The surface that the binder covered on its target, an Fe-S oxidoreductase from Bacilli, was a stretch of β-strands and flanking loops, with nonpolar side chains set among charged ones. The binder was a 75-residue miniprotein of three helices, with an acidic loop between the second and third. All structures and outcomes described here were computed, not measured.

Target sequence: MHVEIHEGVKDWIRSKGNQLTVQLLEVKGCCAPDIQELVVLPRKPKNVQNYREFTIDDLFVYVQTPIAMKEKLVLQLKGFGIFKTVIARVQ

Starting binder sequence: GKKAELEKLVKEMYEEYRKERGKPSDKTYAMAQKEARIFANRLDDDDDDDDDDNKLEPEEAAQIIAKRILEAEDN

Folding the sequences together gives this model.
Amino acid sequence: MHVEIHEGVKDWIRSKGNQLTVQLLEVKGCCAPDIQELVVLPRKPKNVQNYREFTIDDLFVYVQTPIAMKEKLVLQLKGFGIFKTVIARVQ
Amino acid sequence: GKKAELEKLVKEMYEEYRKERGKPSDKTYAMAQKEARIFANRLDDDDDDDDDDNKLEPEEAAQIIAKRILEAEDN
Repeated sequence: MHVEIHEGVKDWIRSKGNQLTVQLLEVKGCCAPDIQELVVLPRKPKNVQNYREFTIDDLFVYVQTPIAMKEKLVLQLKGFGIFKTVIARVQ
Repeated sequence: GKKAELEKLVKEMYEEYRKERGKPSDKTYAMAQKEARIFANRLDDDDDDDDDDNKLEPEEAAQIIAKRILEAEDN
């Protein structure tokens, strides 16, 4: 997998602790998962064995194994005001 | 608690969006309120396994809700 990092993303990760997790988030509702979404979290995952580690400069990016089977991961800074954050897309 | 913190963050996020891009649709607002309730119920559930990578902090949940609002209003 190739990891493409857009402008400002490295500095954002550094401000949060030099670690990033990319995972598929599933939030269970009353019946089936109500929310299923690719998310980016500025922390190390608890179950590191479920993730592939990428080292980029001084940063550690953990990509959940099924996601890491894709060809390309794009990390892009988006949003406005107090909700500016990094968004992940896979190709 | 974490539920009240998330509800406060979602309210602040809605106000920031209104300032930046104008009032979102009633459908988008209803979706954001529903999602805030789902996340809030998960945040106060102490039965969750601490090893669960799907457990989020209130700020992380608020950012996900913000992203979904932006996508709903852009499309």

Each variant was made from the parent, the best design so far, and compared with it.

The first variant combined N54L and L70W. The binder's loop residue Asn54 had touched target Leu25 and hydrogen-bonded to the Glu26 backbone, while Leu70, in helix 3, lay against target Gly79 and Phe80. When both mutations were introduced, predicted binding was essentially unchanged, and the parent was kept. Leu54 met target Gln23 and Leu25, and Trp70 retained Phe80; nonpolar contact may have offset the lost hydrogen bonding.

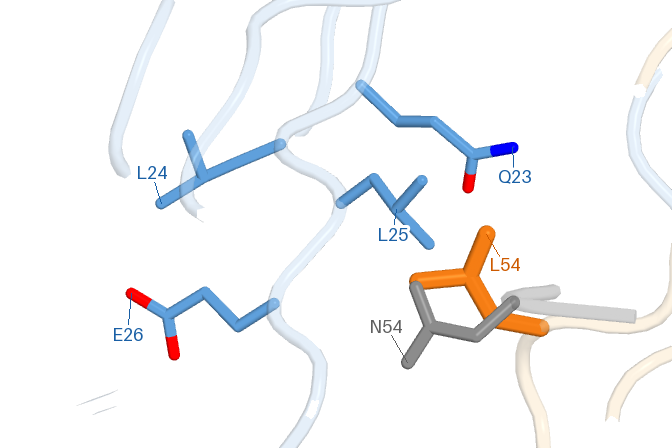
N54L beside target Gln23, Leu25 and Glu26, with the old side chain gray, the new one orange and target residues blue. Each close-up shows one of several predicted models, with close polar atoms joined by dashes; the text follows the consensus of the predictions, so the two can differ.

E16F and F39S came next. Glu16 in helix 1 had grazed target residues Gly81 to Phe83 and Phe80, and Phe39 in helix 2 had covered target Leu25, Val27 and Ile35. The computed verdict was neutral. Phe16 settled against the target segment it replaced Glu16 on, whereas Ser39 made no lasting contact, so a gain and a loss possibly cancelled.

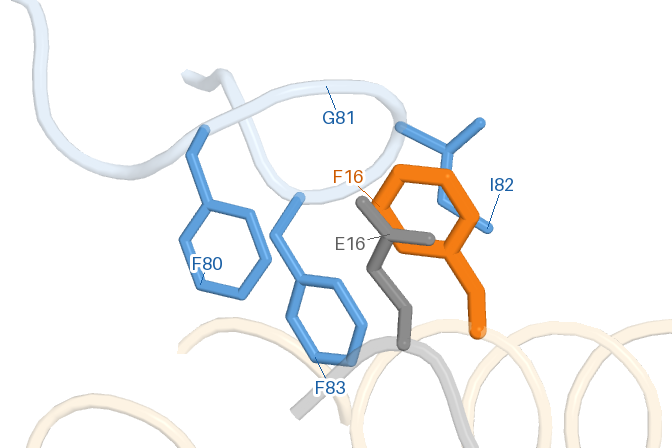
E16F beside target Phe80, Gly81, Ile82 and Phe83.

A66V and R68P altered helix 3, where Ala66 had touched target Phe83 and Arg68 formed a salt bridge with target Glu37. Predicted binding went down. No reliable bound arrangement emerged; proline, lacking both the charge and a backbone NH, may have disrupted the helix.

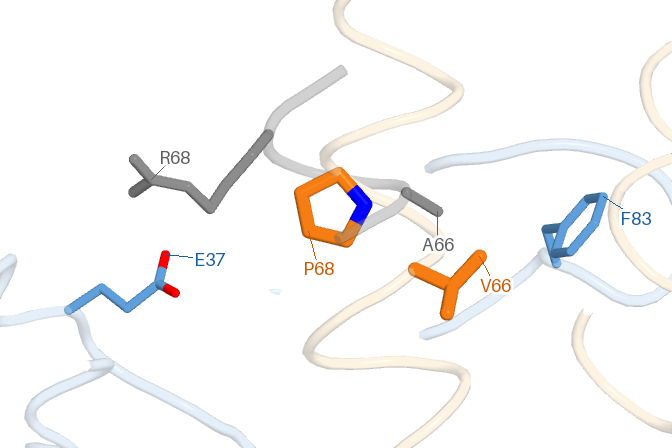
R68P and A66V with target Glu37 and Phe83.

Q63M replaced a helix 3 glutamine that only brushed target Thr85. It left modelled binding about the same. Met63 reached target Trp12, but binder Asn54 lost its bond to the target Glu26 backbone, perhaps offsetting the new contact.

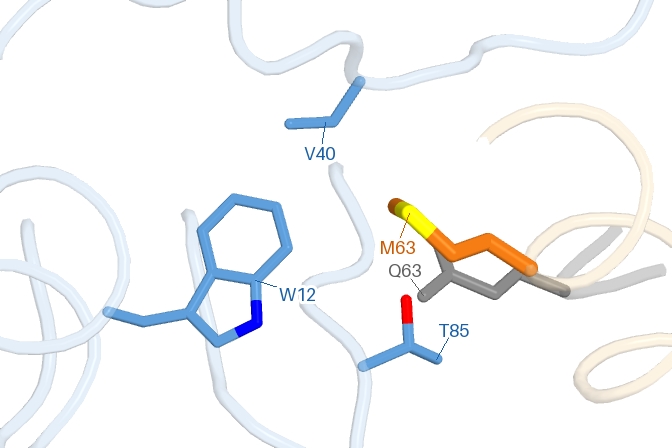
Q63M near target Trp12, Val40 and Thr85.

N41R changed a helix 2 residue with no stable target contact, and I64V shortened a helix 3 side chain resting on target Val39. The pair was scored as a predicted gain and became the parent. Arg41 skimmed target Gly29 and Cys30, while Val64 touched both Leu25 and Val39. The smaller side chain may have seated the helix better, although neither mutation was tested alone.

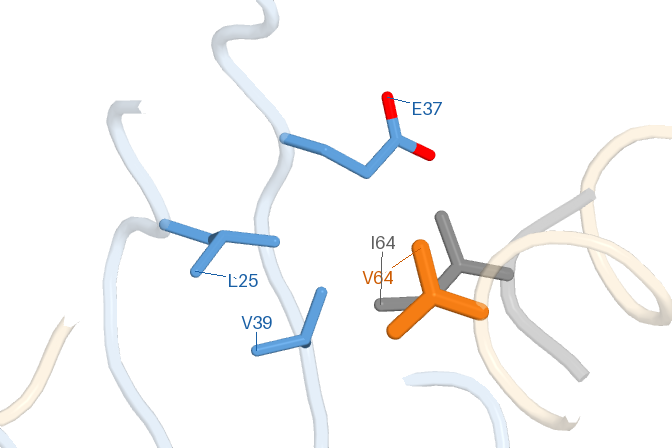
I64V with target Leu25, Glu37 and Val39.

E20L and R42N replaced helix residues lying against target Phe80 and Val27, respectively. Predicted binding stayed put. Each new side chain kept the same partner, suggesting that these contacts did not require charge.

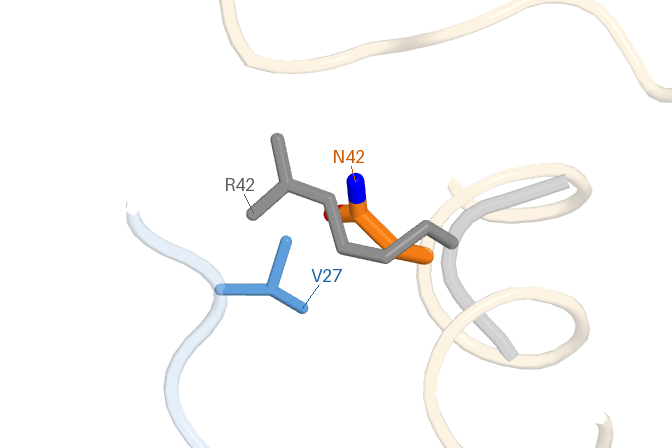
R42N beside target Val27.

A66L and K67Q changed neighbors in helix 3. Ala66 had touched target Phe83, and Lys67 had lain against target Ile87 and formed a salt bridge with Glu37. With both introduced, predicted binding improved, and they were carried forward. Leu66 spanned target Phe83 and Thr85; Gln67 gave up the salt bridge but hydrogen-bonded to Thr85 and the Val40 backbone. Fuller packing, the new bonds, or both could have been responsible.

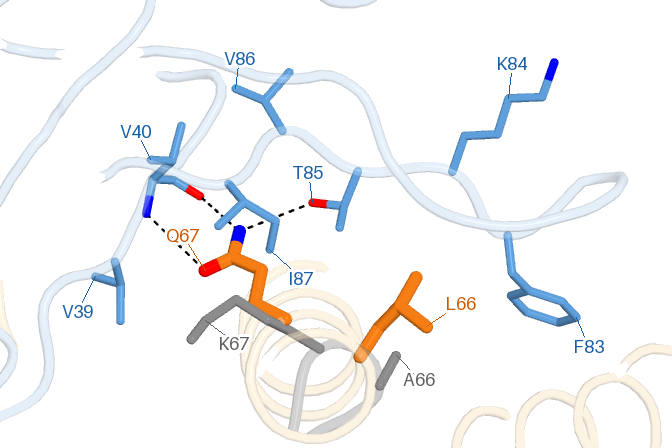
K67Q and A66L with target Val40, Phe83, Thr85 and Ile87.

Y17L removed a helix 1 aromatic ring that rested on target Phe80. The result was a predicted loss. Leu17 still reached Phe80, but binder Arg21 no longer did, and some helix 3 contacts lapsed. The ring probably helped organize the binder around this phenylalanine.

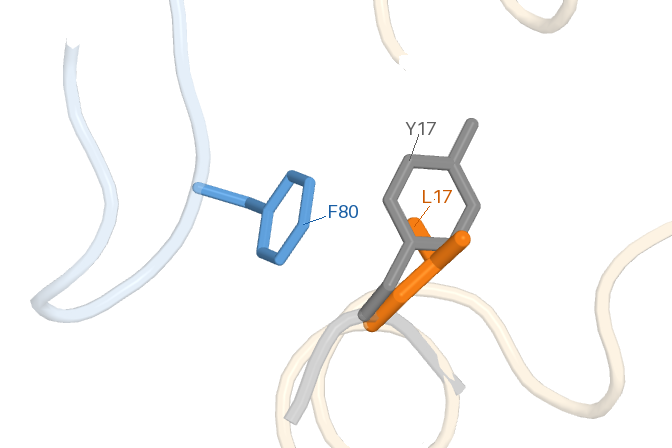
Y17L beside target Phe80.

D53G was paired with R68H. Loop residue Asp53 had hydrogen-bonded to target Gln23, Arg43, Lys46, Asn47 and Tyr51, while Arg68 engaged target Glu37 and the Leu38 backbone. Modelled binding fell. Gly53 hardly reached the target, and His68 touched Glu37 without a salt bridge or the backbone bond. Either polar loss could have accounted for the decline.

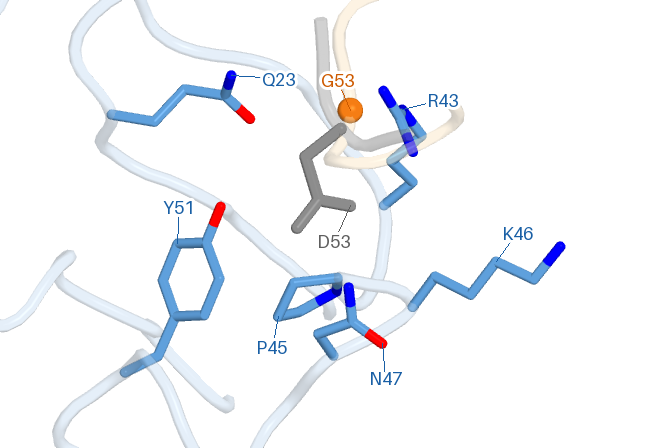
D53G with target Gln23, Arg43, Lys46, Asn47 and Tyr51.

K34I changed a helix 2 residue without a persistent target partner, and L70H replaced the leucine against target Lys78 and Gly79. Together they greatly weakened predicted binding. Ile34 stayed clear of the target, His70 kept the same neighbors, and binder Arg68 lost some contact with target Glu37. Histidine may have been too polar for a site that had tolerated tryptophan, but the contacts did not explain so large a drop.

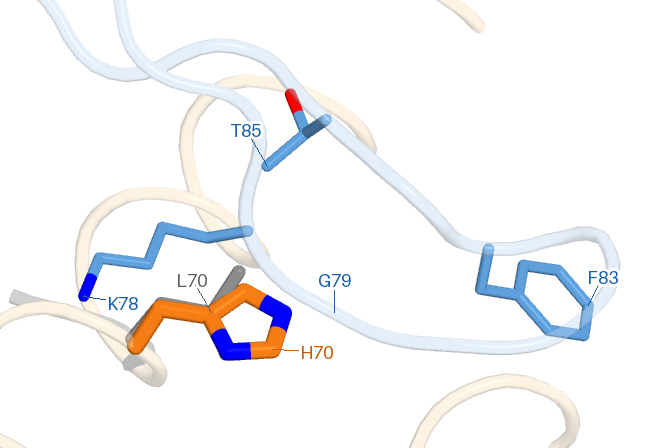
L70H near target Lys78, Gly79, Phe83 and Thr85.

E12Y and M13A lay in helix 1, where Glu12 had grazed target Phe83 and Met13 rested against it. The computed verdict was a loss. Both replacements touched Phe83, but binder Glu16 came away from target Phe80, and binder Leu56 from target Leu41. Tyrosine perhaps could not make up for the missing methionine bulk.

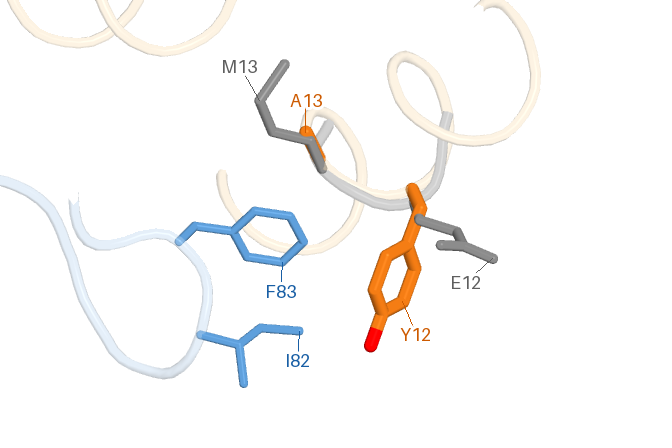
M13A and E12Y with target Ile82 and Phe83.

K55E was combined with Q63M. Loop residue Lys55 had bonded through its backbone to target Arg43; Gln63 by now touched target Trp12 and Pro42 and hydrogen-bonded to Thr85. Predicted binding held steady. Glu55 preserved the backbone bond, which needed no particular charge, and Met63 kept Trp12 and Pro42, suggesting that the Thr85 bond was dispensable.

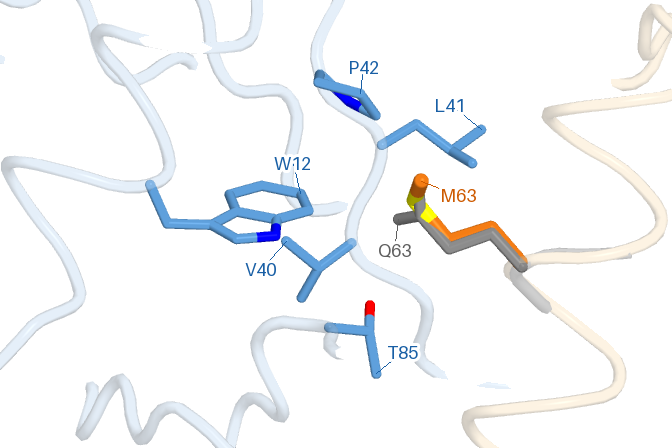
Q63M near target Trp12, Pro42 and Thr85.

D53W alone replaced the aspartate nestled against target Pro45, Lys46 and Tyr51. This mutation weakened predicted binding. Trp53 merely brushed target Glu26, and binder Asp51 and Asn54 also lost hydrogen bonds. The bulky ring apparently could not take over the carboxylate's place in the polar network.

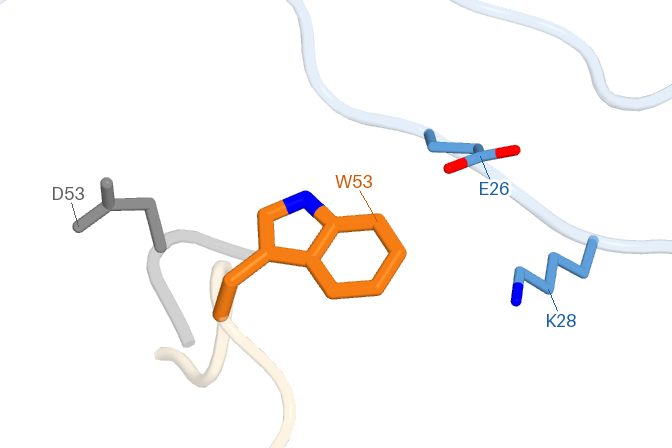
D53W near target Glu26 and Lys28, with the old binder laid onto the new pose.

D53E lengthened that aspartate, while Q67A removed the amide bonded to target Val40 and Thr85. The pair was computed to be neutral. Glu53 retained bonds to target Lys46, Asn47 and Tyr51, supporting a preference for a carboxylate. Ala67 made little contact, so the glutamine's bonds were either minor or compensated by new ones from the binder's loop.

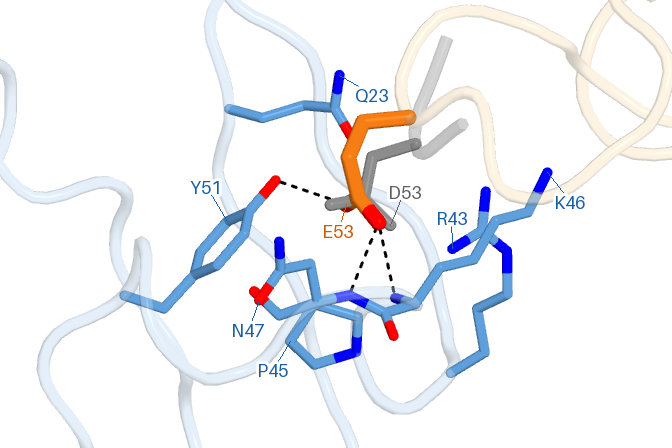
D53E with target Gln23, Lys46, Asn47 and Tyr51.

E35L replaced a helix 2 glutamate lying close to the like charge of target Glu37. Predicted binding went up, and the variant became the parent. Leu35 nestled against target Ile35, and binder Glu71 gained a salt bridge with target Arg89. The likely benefit was exchanging repulsion for nonpolar contact.

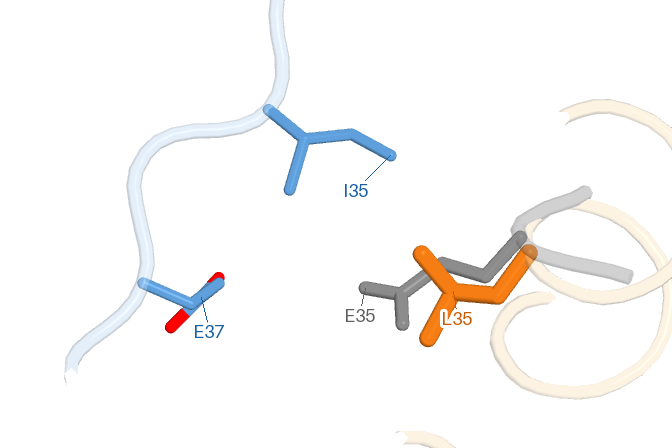
E35L beside target Ile35 and Glu37.

D51P and R68F followed. The backbone of loop residue Asp51 had bonded to target Asn47, and Arg68 still held target Glu37 and the Leu38 backbone. With both introduced, modelled binding was much weaker. Pro51 lost steady contact; Phe68 touched target Leu25, Ile35 and Glu37, while binder Ile38 and Phe39 came off target Ile35. The ring may have crowded helix 2 and left Glu37 unpaired, though proline could also have distorted the loop.

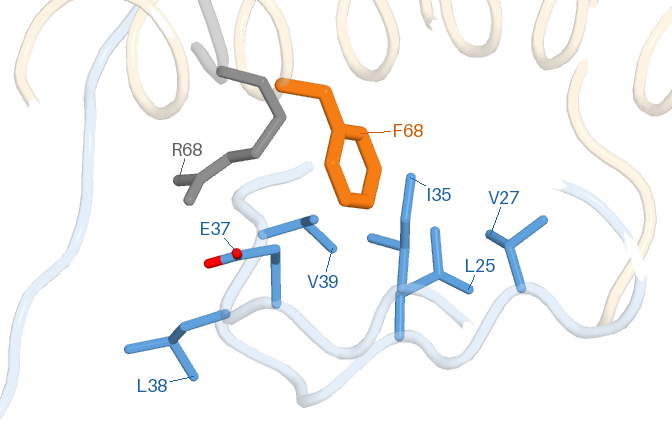
R68F with target Leu25, Ile35, Glu37 and Leu38.

R21H and I38L affected helices 1 and 2. Arg21 had touched target Phe80 and bonded to the Gly79 backbone, and Ile38 lay against target Ile35. The outcome was a predicted loss. His21 kept Phe80 but not the bond, and Leu38, along with binder Phe39, shifted from target Ile35 to Val27. Shorter reach or altered branching may have spoiled the fit.

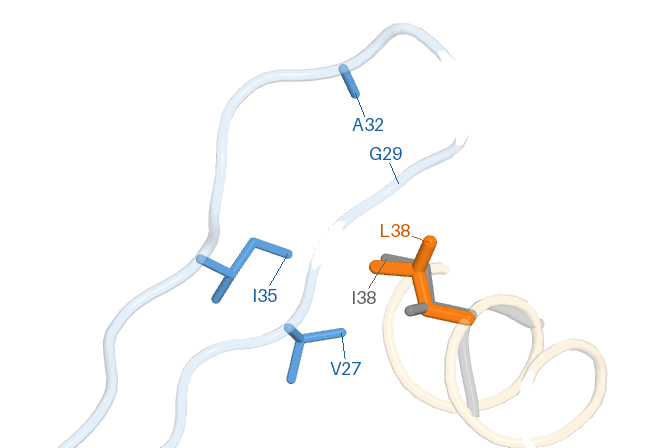
I38L near target Val27, Gly29, Ala32 and Ile35.

The best design overall carried E35L, N41R, I64V, A66L and K67Q. It was predicted to bind far better than the starting binder, with a confidently modelled interface.

Final binder sequence: GKKAELEKLVKEMYEEYRKERGKPSDKTYAMAQKLARIFARRLDDDDDDDDDDNKLEPEEAAQVILQRILEAEDN

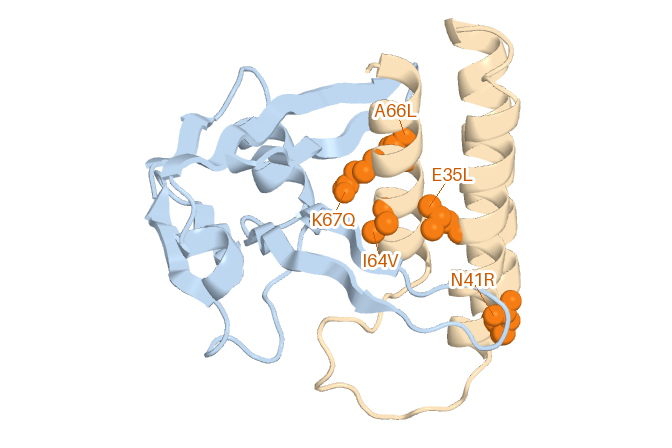
The final complex, with the target pale blue, the binder pale orange and side chains that differ from the start as orange spheres.

The predictions favored nonpolar cover for two target patches. Around target Phe80 and Phe83, this came from binder Met13, Leu66, Leu70 and Tyr17, whose aromatic ring outperformed leucine. Across target Leu25, Ile35 and Val39, it came from binder Leu35, Ile38, Phe39 and Val64. They also favored polar anchors: a carboxylate at binder position 53 for target Lys46, Asn47 and Tyr51, and probably arginine at 68 for target Glu37, although that arginine was never replaced alone. Binder positions 20, 42, 55 and 63 appeared tolerant. The features to avoid were an acid at 35 facing target Glu37 and a bulky ring at 53 and, on the weaker evidence of paired mutations, glycine at 53, histidine at 70, alanine at 13 and proline at 51 or within helix 3.